# Nanobody variants against a putative restriction endonuclease domain-containing protein

The target was a bacterial putative restriction endonuclease domain-containing protein.

Target sequence: MADAIEIDNTEEKRKFTYADYLKWEGPERYQLIKGEAYMMASPSVEHQAILRELTIHFGSWLRGKPCQVFSAPLDVRLFPKKDNSDDTVVQPDLLVVCDKSKLAKNSINGAPELVVEILSPSNTHKELFLKFQYYLEAGVKEYWIINPESKHVLVHLFEDGHITSALYKENAAISVSVLPGLVINLGEIW

Starting nanobody, numbered sequentially: QVQLVESGGGSVQAGGSLRLSCAASGQTSSIYLMGWFRQAPGKEREGVAALLTSVDYTYYADSVKGRFTVSLDNAKNTVYLQMNSLKPEDTALYYCAATTNWFFVPGAPSSYDYWGQGTQVTVSA

Predicted structure:
Amino acid sequence: MADAIEIDNTEEKRKFTYADYLKWEGPERYQLIKGEAYMMASPSVEHQAILRELTIHFGSWLRGKPCQVFSAPLDVRLFPKKDNSDDTVVQPDLLVVCDKSKLAKNSINGAPELVVEILSPSNTHKELFLKFQYYLEAGVKEYWIINPESKHVLVHLFEDGHITSALYKENAAISVSVLPGLVINLGEIW
Amino acid sequence: QVQLVESGGGSVQAGGSLRLSCAASGQTSSIYLMGWFRQAPGKEREGVAALLTSVDYTYYADSVKGRFTVSLDNAKNTVYLQMNSLKPEDTALYYCAATTNWFFVPGAPSSYDYWGQGTQVTVSA
């Protein structure tokens, strides 16, 4: 999961768009959240190991099925516009897309059905709050927040203006709501 | 620091209505979730209703769905609980709560950092 640092244009505080984002060069990766740029930090070995295991579990189950799983790096345009004037581009650690019309050549255009974020120590409250807010507004159905330190997984389900949430401990089994029949045994991902 | 002050409690007959208010003050810009809890004597504190401060998403306990409505006035930093069709089982001390923690379960008391002192609701048969 990326730890982002807000980028400030010293003469003017400028809001960036996806069109601007596409012109950026260099080794650093960024996210845009409502026009504000956040530079992404490199993930830890622990973060990558959890992501690997989740990718194996989701990917194995999804083989031959219509939904697809992806892991970062991959741009997700939560509110895509044809003229590229949209201002929110994120890279979730893992995501599931069931609506193939959202798949573009270089990005996911629209809300994935499921998003997973794996926490790192350098995440800020602001970044996490904004991501939560905009995943809901974009139409994400299921949102997982994984805390590697506590080995807990918080699952939020969003349906028609209502939120249902559950906290799962280290060895719990999670039934994936958007993928009926898939169960993730958390003891297998740490 | 966030301070929460409830008001609007009182006594009412079954079938009646009450509206609770909770005014938030202090560093309110960091609040992600505001909610209502209740505790009857000898019972554990239980979640009643909650809302996200920045989007139109709400939580309701099954026991109050359709009867209670939670709402927010951002200009006044005040959350309300409209309680209709009250039952004697709704008798409890009602607490306002807020969290600045993004890692929350809306109905779980452990998710909330700030609490009011409570306002009594008594529903007589």

None of these nanobodies was made or assayed; their structures and binding outcomes are all predictions.

## 1. Tyr59Arg

Tyr59Arg, in CDR2, was predicted to be very damaging. The tyrosine had only grazed target Ile163, yet the arginine variant could not be placed reliably on the target. So slight a contact did not explain the loss.

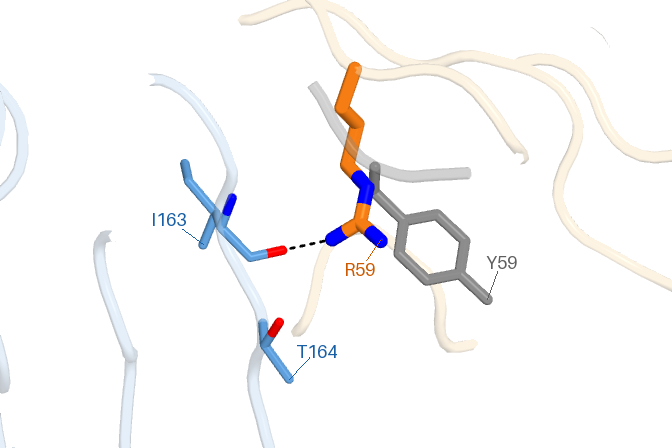
Tyr59Arg beside target Ile163 and Thr164, with the old side chain gray, the new one orange and target residues blue. In every panel, a dashed line is a polar contact in that particular model; only those that persist from model to model count as bonds in the text.

## 2. Trp102Tyr

Trp102Tyr, in CDR3, came out ahead in the prediction and became the running best. Tryptophan had rested against target Leu119, His125, Leu128 and Ile145; tyrosine kept both leucines. Binder Tyr32 added contacts with target His125 and the Phe129 backbone, and binder Phe103 reached target His152, although binder Ser54 lost its hydrogen bond to target Gln133. The smaller aromatic ring may have let its neighbours settle closer.

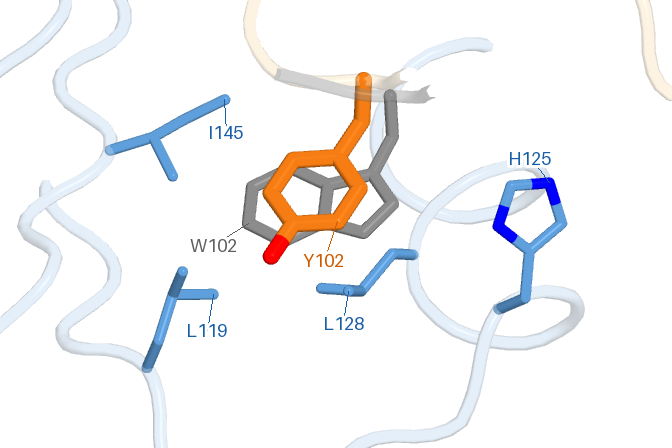
Trp102Tyr among target Leu119, His125, Leu128 and Ile145.

## 3. Ile31Thr and Phe104Leu

With Ile31Thr in CDR1 and Phe104Leu in CDR3, the nanobody was much less likely to bind, by the model. Isoleucine had just brushed target Phe129, whereas phenylalanine had lain against target Phe132 and His156. No dependable complex emerged. Lost aromatic packing was a plausible cause, but the replacements were not separated.

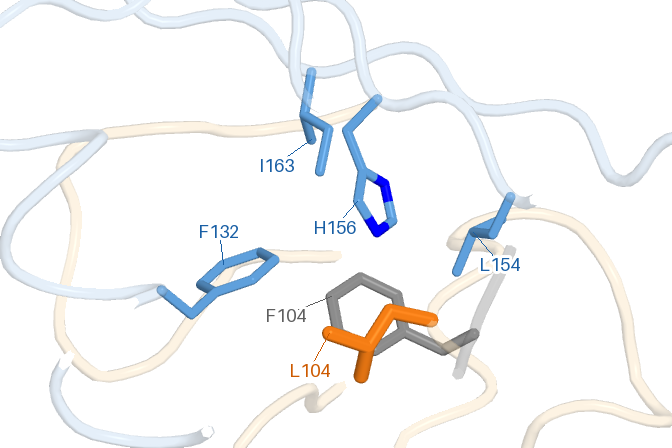
Phe104Leu, overlaid on the earlier pose, with target Phe132, Leu154, His156 and Ile163.

## 4. Tyr32Arg and Thr100Ile

Tyr32Arg in CDR1 and Thr100Ile in CDR3 were together predicted to be very harmful. Arginine still met target Phe129 but lost tyrosine's hydrogen bond to that residue's backbone and its packing with target His125. Isoleucine gave up threonine's faint contact with the same histidine. A charge may have suited this aromatic patch poorly, though either replacement could have been responsible.

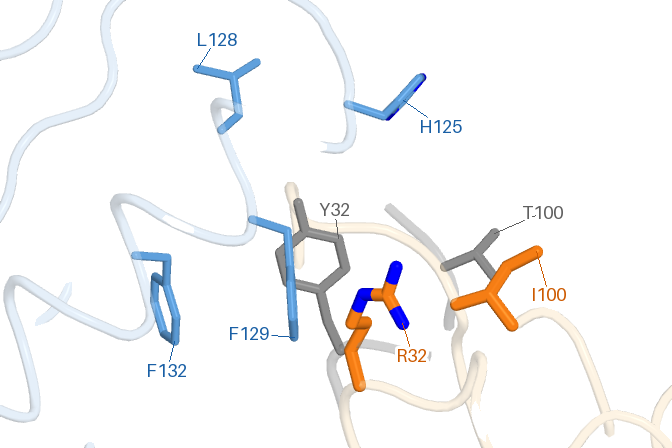
Tyr32Arg and Thr100Ile near target His125, Leu128, Phe129 and Phe132.

## 5. Tyr57His

The CDR2 variant Tyr57His was predicted to bind more weakly. Histidine touched the same target residues as tyrosine (Leu136, Phe158, Gly161 and His162), while binder Val55 lost target Gln133. The smaller, more polar ring probably covered this partly hydrophobic surface less well.

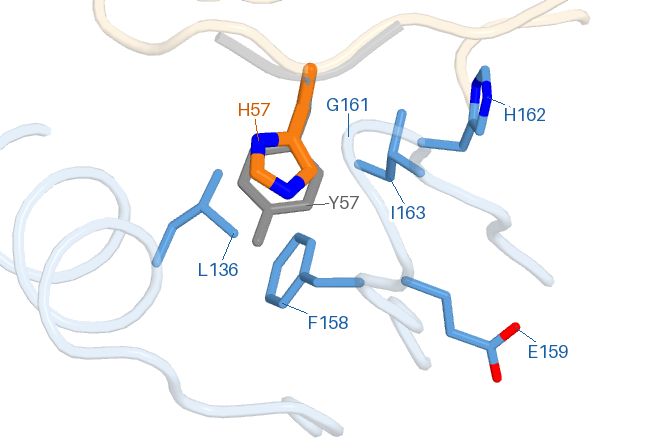
Tyr57His with target Leu136, Phe158, Gly161 and His162.

## 6. Val55Thr and Phe103Trp

Val55Thr in CDR2 and Phe103Trp in CDR3 were predicted to be advantageous as a pair, and both were carried forward. Threonine kept target Leu136 but shed valine's contacts with Gln133 and Glu137. Tryptophan retained target Ile145, Asn147, His152, Leu154 and Leu167 and added Leu119. Its broader ring may have covered the target's strands better, although its contribution was not isolated.

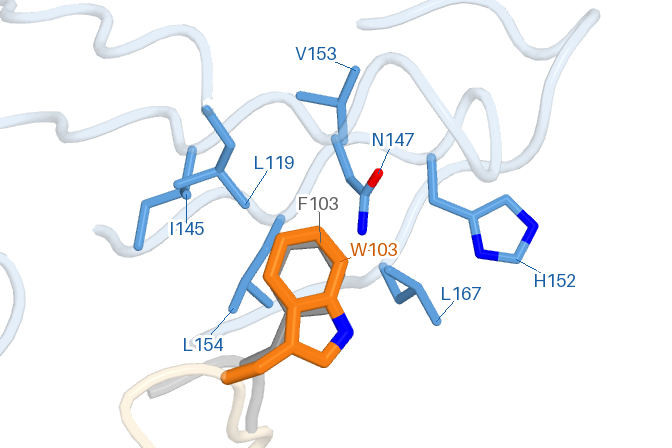
Phe103Trp among target Leu119, Ile145, Asn147, His152, Leu154 and Leu167.

## 7. Leu52Val and Tyr102Asp

Leu52Val in CDR2 with Tyr102Asp in CDR3 came out far behind in the prediction. Leucine had contacted target Phe132 and Ile163, and tyrosine target Leu119, His125 and Leu128. The variant had no convincing binding position. Both side chains were shorter, and burying a carboxylate beside leucines was probably costly.

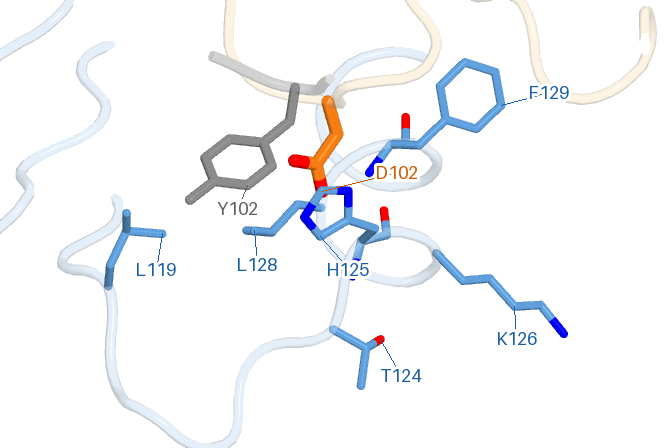
Tyr102Asp, superimposed on the earlier pose, near target Leu119, His125 and Leu128.

## 8. Tyr32Phe and Phe104Tyr

Combining Tyr32Phe with Phe104Tyr was predicted to be severely damaging. Binder Tyr32 had touched target Phe129 and hydrogen-bonded to the target's His125 backbone; binder Phe104 had met target Phe132 and His156. One ring lost a hydroxyl and the other gained one, but the resulting complex was too uncertain to show which mattered.

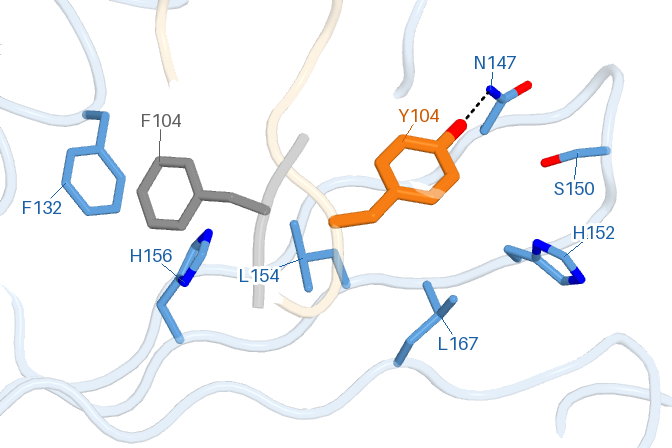
Phe104Tyr with target Phe132, His152, Leu154 and His156.

## 9. Asn101His and Pro106Leu

The CDR3 variant carrying Asn101His and Pro106Leu was predicted to bind much more weakly. Position 101 still skimmed target His125, and position 106 still met target Ile163. Across in CDR2, however, Thr55 lost target Leu136 and Tyr57 lost target Phe158. Removing proline's backbone constraint may have altered how the nanobody sat, though the histidine could also have contributed.

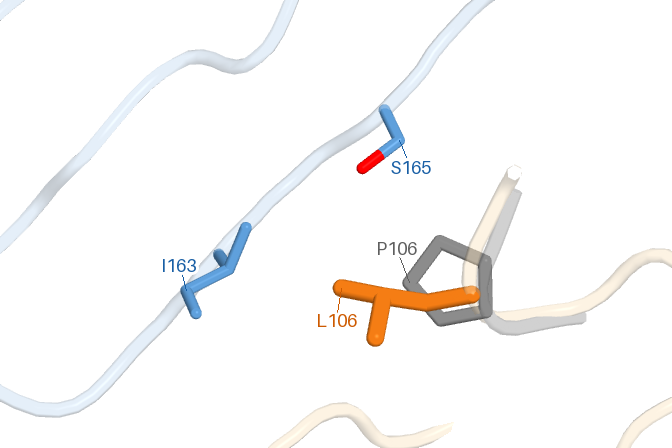
Pro106Leu beside target Ile163 and Ser165.

## 10. Thr99Asn and Trp103Phe

By the model, Thr99Asn and Trp103Phe in CDR3 left the nanobody far less likely to bind. Threonine had made no consistent target contact, while tryptophan had spanned the patch around target Ile145 and Leu154. No reliable placement was found. Since earlier designs had docked with Phe103, an indirect effect of Asn99 on the loop was possible.

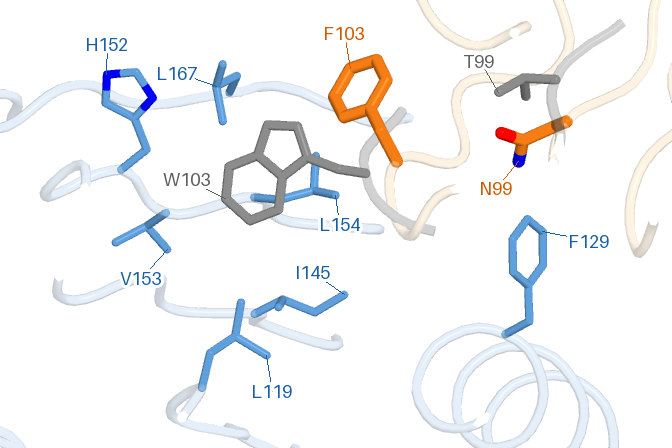
Trp103Phe and Thr99Asn with target Leu119, Phe129, Ile145 and Leu154.

## 11. Tyr57Arg and Phe104Asn

Tyr57Arg with Phe104Asn was predicted to be highly harmful. The tyrosine had covered the surface around target Leu136 and Phe158, and the phenylalanine target Phe132 and His156. The model could not settle on a complex, plausibly because charged and polar side chains were poor substitutes for rings on these largely hydrophobic patches.

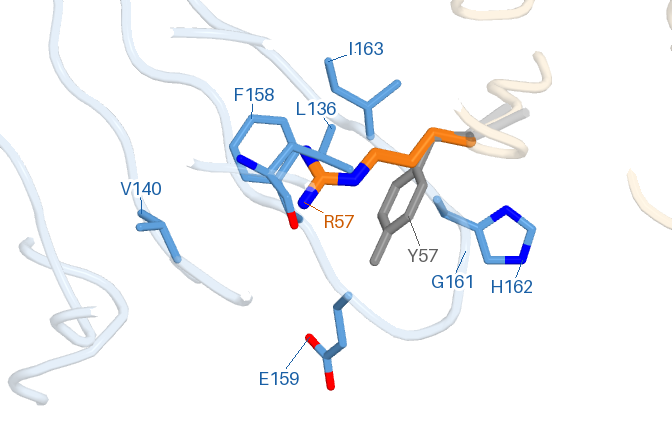
Tyr57Arg, laid over the earlier pose, near target Leu136, Phe158, Gly161 and His162.

## 12. Ser54Gln and Trp103Ile

In the prediction, Ser54Gln in CDR2 with Trp103Ile in CDR3 came out far behind. Glutamine kept serine's contact with target Gln133 and added Phe129. Isoleucine held only target Ile145 and Leu154, losing Leu119, Asn147, His152 and Leu167. This suggested that position 103 needed breadth as well as hydrophobicity, with glutamine's role unresolved.

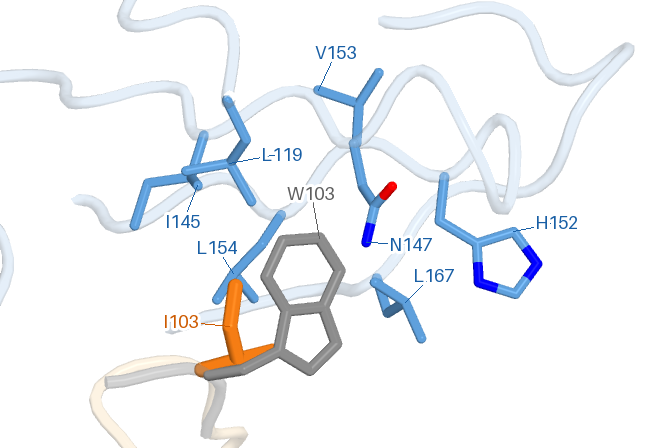
Trp103Ile among target Leu119, Ile145, Asn147, His152, Leu154 and Leu167.

## 13. Tyr32Phe and Trp103Phe

The variant with Tyr32Phe and Trp103Phe was predicted to bind far more weakly. Binder Phe32 stayed against target Phe129 but lacked the hydroxyl to bond with the target's His125 backbone. Binder Phe103 no longer reached target Leu119 or His152. Both conservative replacements removed contacts without making new ones of their own, which may explain the decline.

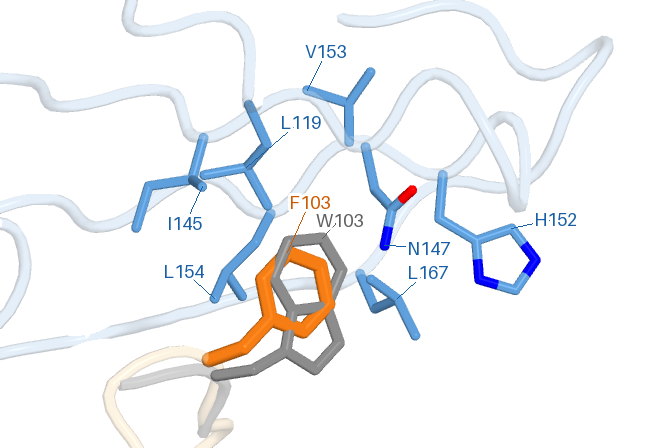
Trp103Phe with target Leu119, Ile145, His152, Leu154 and Leu167.

## 14. Ile31Trp and Thr58Leu

Ile31Trp in CDR1 and Thr58Leu in CDR2 were jointly predicted to be harmful. Tryptophan lost isoleucine's glancing contact with target Phe129 and found no lasting substitute. Leucine preserved the backbone-to-backbone hydrogen bonds with target Gly161 and Ile163, but not threonine's hydrogen bond to target His162. Either the missing hydroxyl or the added bulk could have mattered.

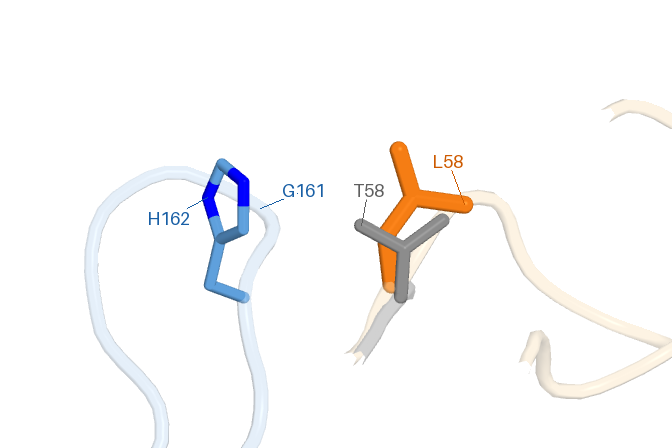
Thr58Leu beside target Gly161 and His162.

## 15. Tyr32Leu and Leu52Ile

With Tyr32Leu and Leu52Ile, the nanobody was predicted to bind more tightly and became the running best. Binder Leu32 gave up the hydrogen bond to target His125 but kept Phe129 and gained Phe132 and Gln133. Binder Ile52 added target Leu136 to Phe132 and Ile163.

Binder Tyr102 also gained target Phe132 and a backbone hydrogen bond to target His156, although it and binder Trp103 lost target Leu119. Closer packing along the target's helix apparently outweighed these losses, with neither replacement creditable alone.

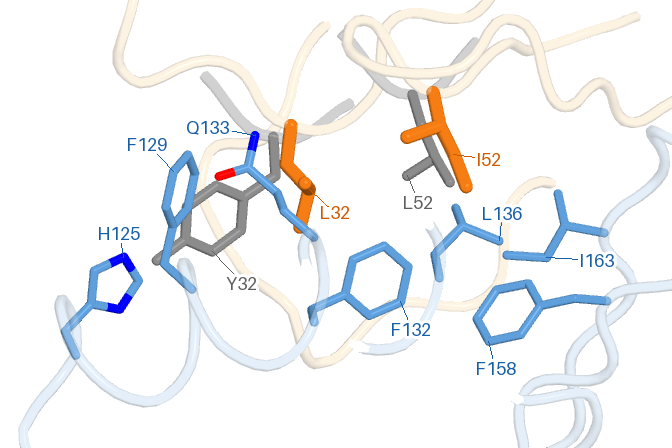
Leu52Ile and Tyr32Leu with target Phe129, Phe132, Gln133, Leu136 and Ile163.

## 16. Leu32Val and Tyr102Leu

Leu32Val with Tyr102Leu came out behind in the prediction. Valine retained only target Phe129, losing Phe132 and Gln133. Binder Leu102 kept target Leu128 and Phe132 and added Phe129, but lost Ile145 and the backbone hydrogen bond to His156. The shorter side chains probably spanned the site less well.

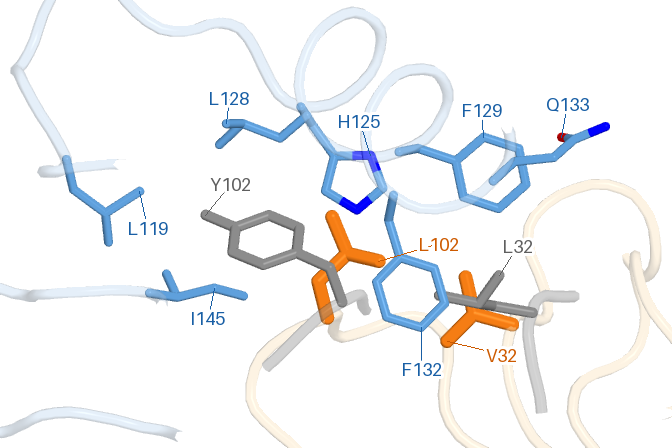
Tyr102Leu and Leu32Val near target Leu128, Phe129, Phe132, Gln133 and Ile145.

## Overall result

The best design was variant 15, which carried Tyr32Leu, Leu52Ile, Val55Thr, Trp102Tyr and Phe103Trp. It came out far ahead of the starting nanobody in the prediction, with a confidently modelled interface.

Final sequence: QVQLVESGGGSVQAGGSLRLSCAASGQTSSILLMGWFRQAPGKEREGVAALITSTDYTYYADSVKGRFTVSLDNAKNTVYLQMNSLKPEDTALYYCAATTNYWFVPGAPSSYDYWGQGTQVTVSA

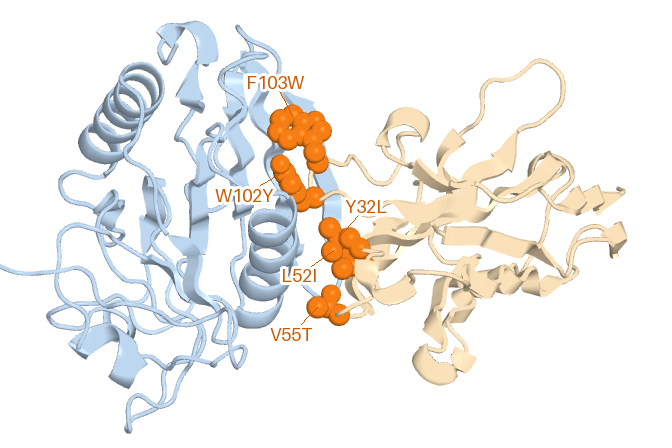
The whole final complex, with the target pale blue, the binder pale orange and side chains that differ from the start as orange spheres.

## What this target wants from a binder

The predictions favored an aromatic run in CDR3: Tyr102 against target Leu128, Phe132 and Ile145; a broad Trp103 across the strands bearing target Ile145, His152, Leu154 and Leu167; and Phe104 against target Phe132, His156 and Ile163. Medium-sized aliphatic side chains at binder positions 32 and 52 completed the packing around target Phe132.

In CDR2, the predictions preferred tyrosine to histidine at position 57, beside target Leu136 and Phe158. The favored design also placed Thr55 against target Leu136 and kept Thr58, whose backbone paired with target Gly161 and Ile163 while its hydroxyl bonded to target His162.

The predictions disfavored variants with charges at binder positions 32, 57, 59 or 102, non-aromatic residues at 102 to 104, or replacements of Thr99 or Pro106. Only Tyr59Arg, Trp102Tyr and Tyr57His were tried alone, so the other preferences were inferred from paired replacements.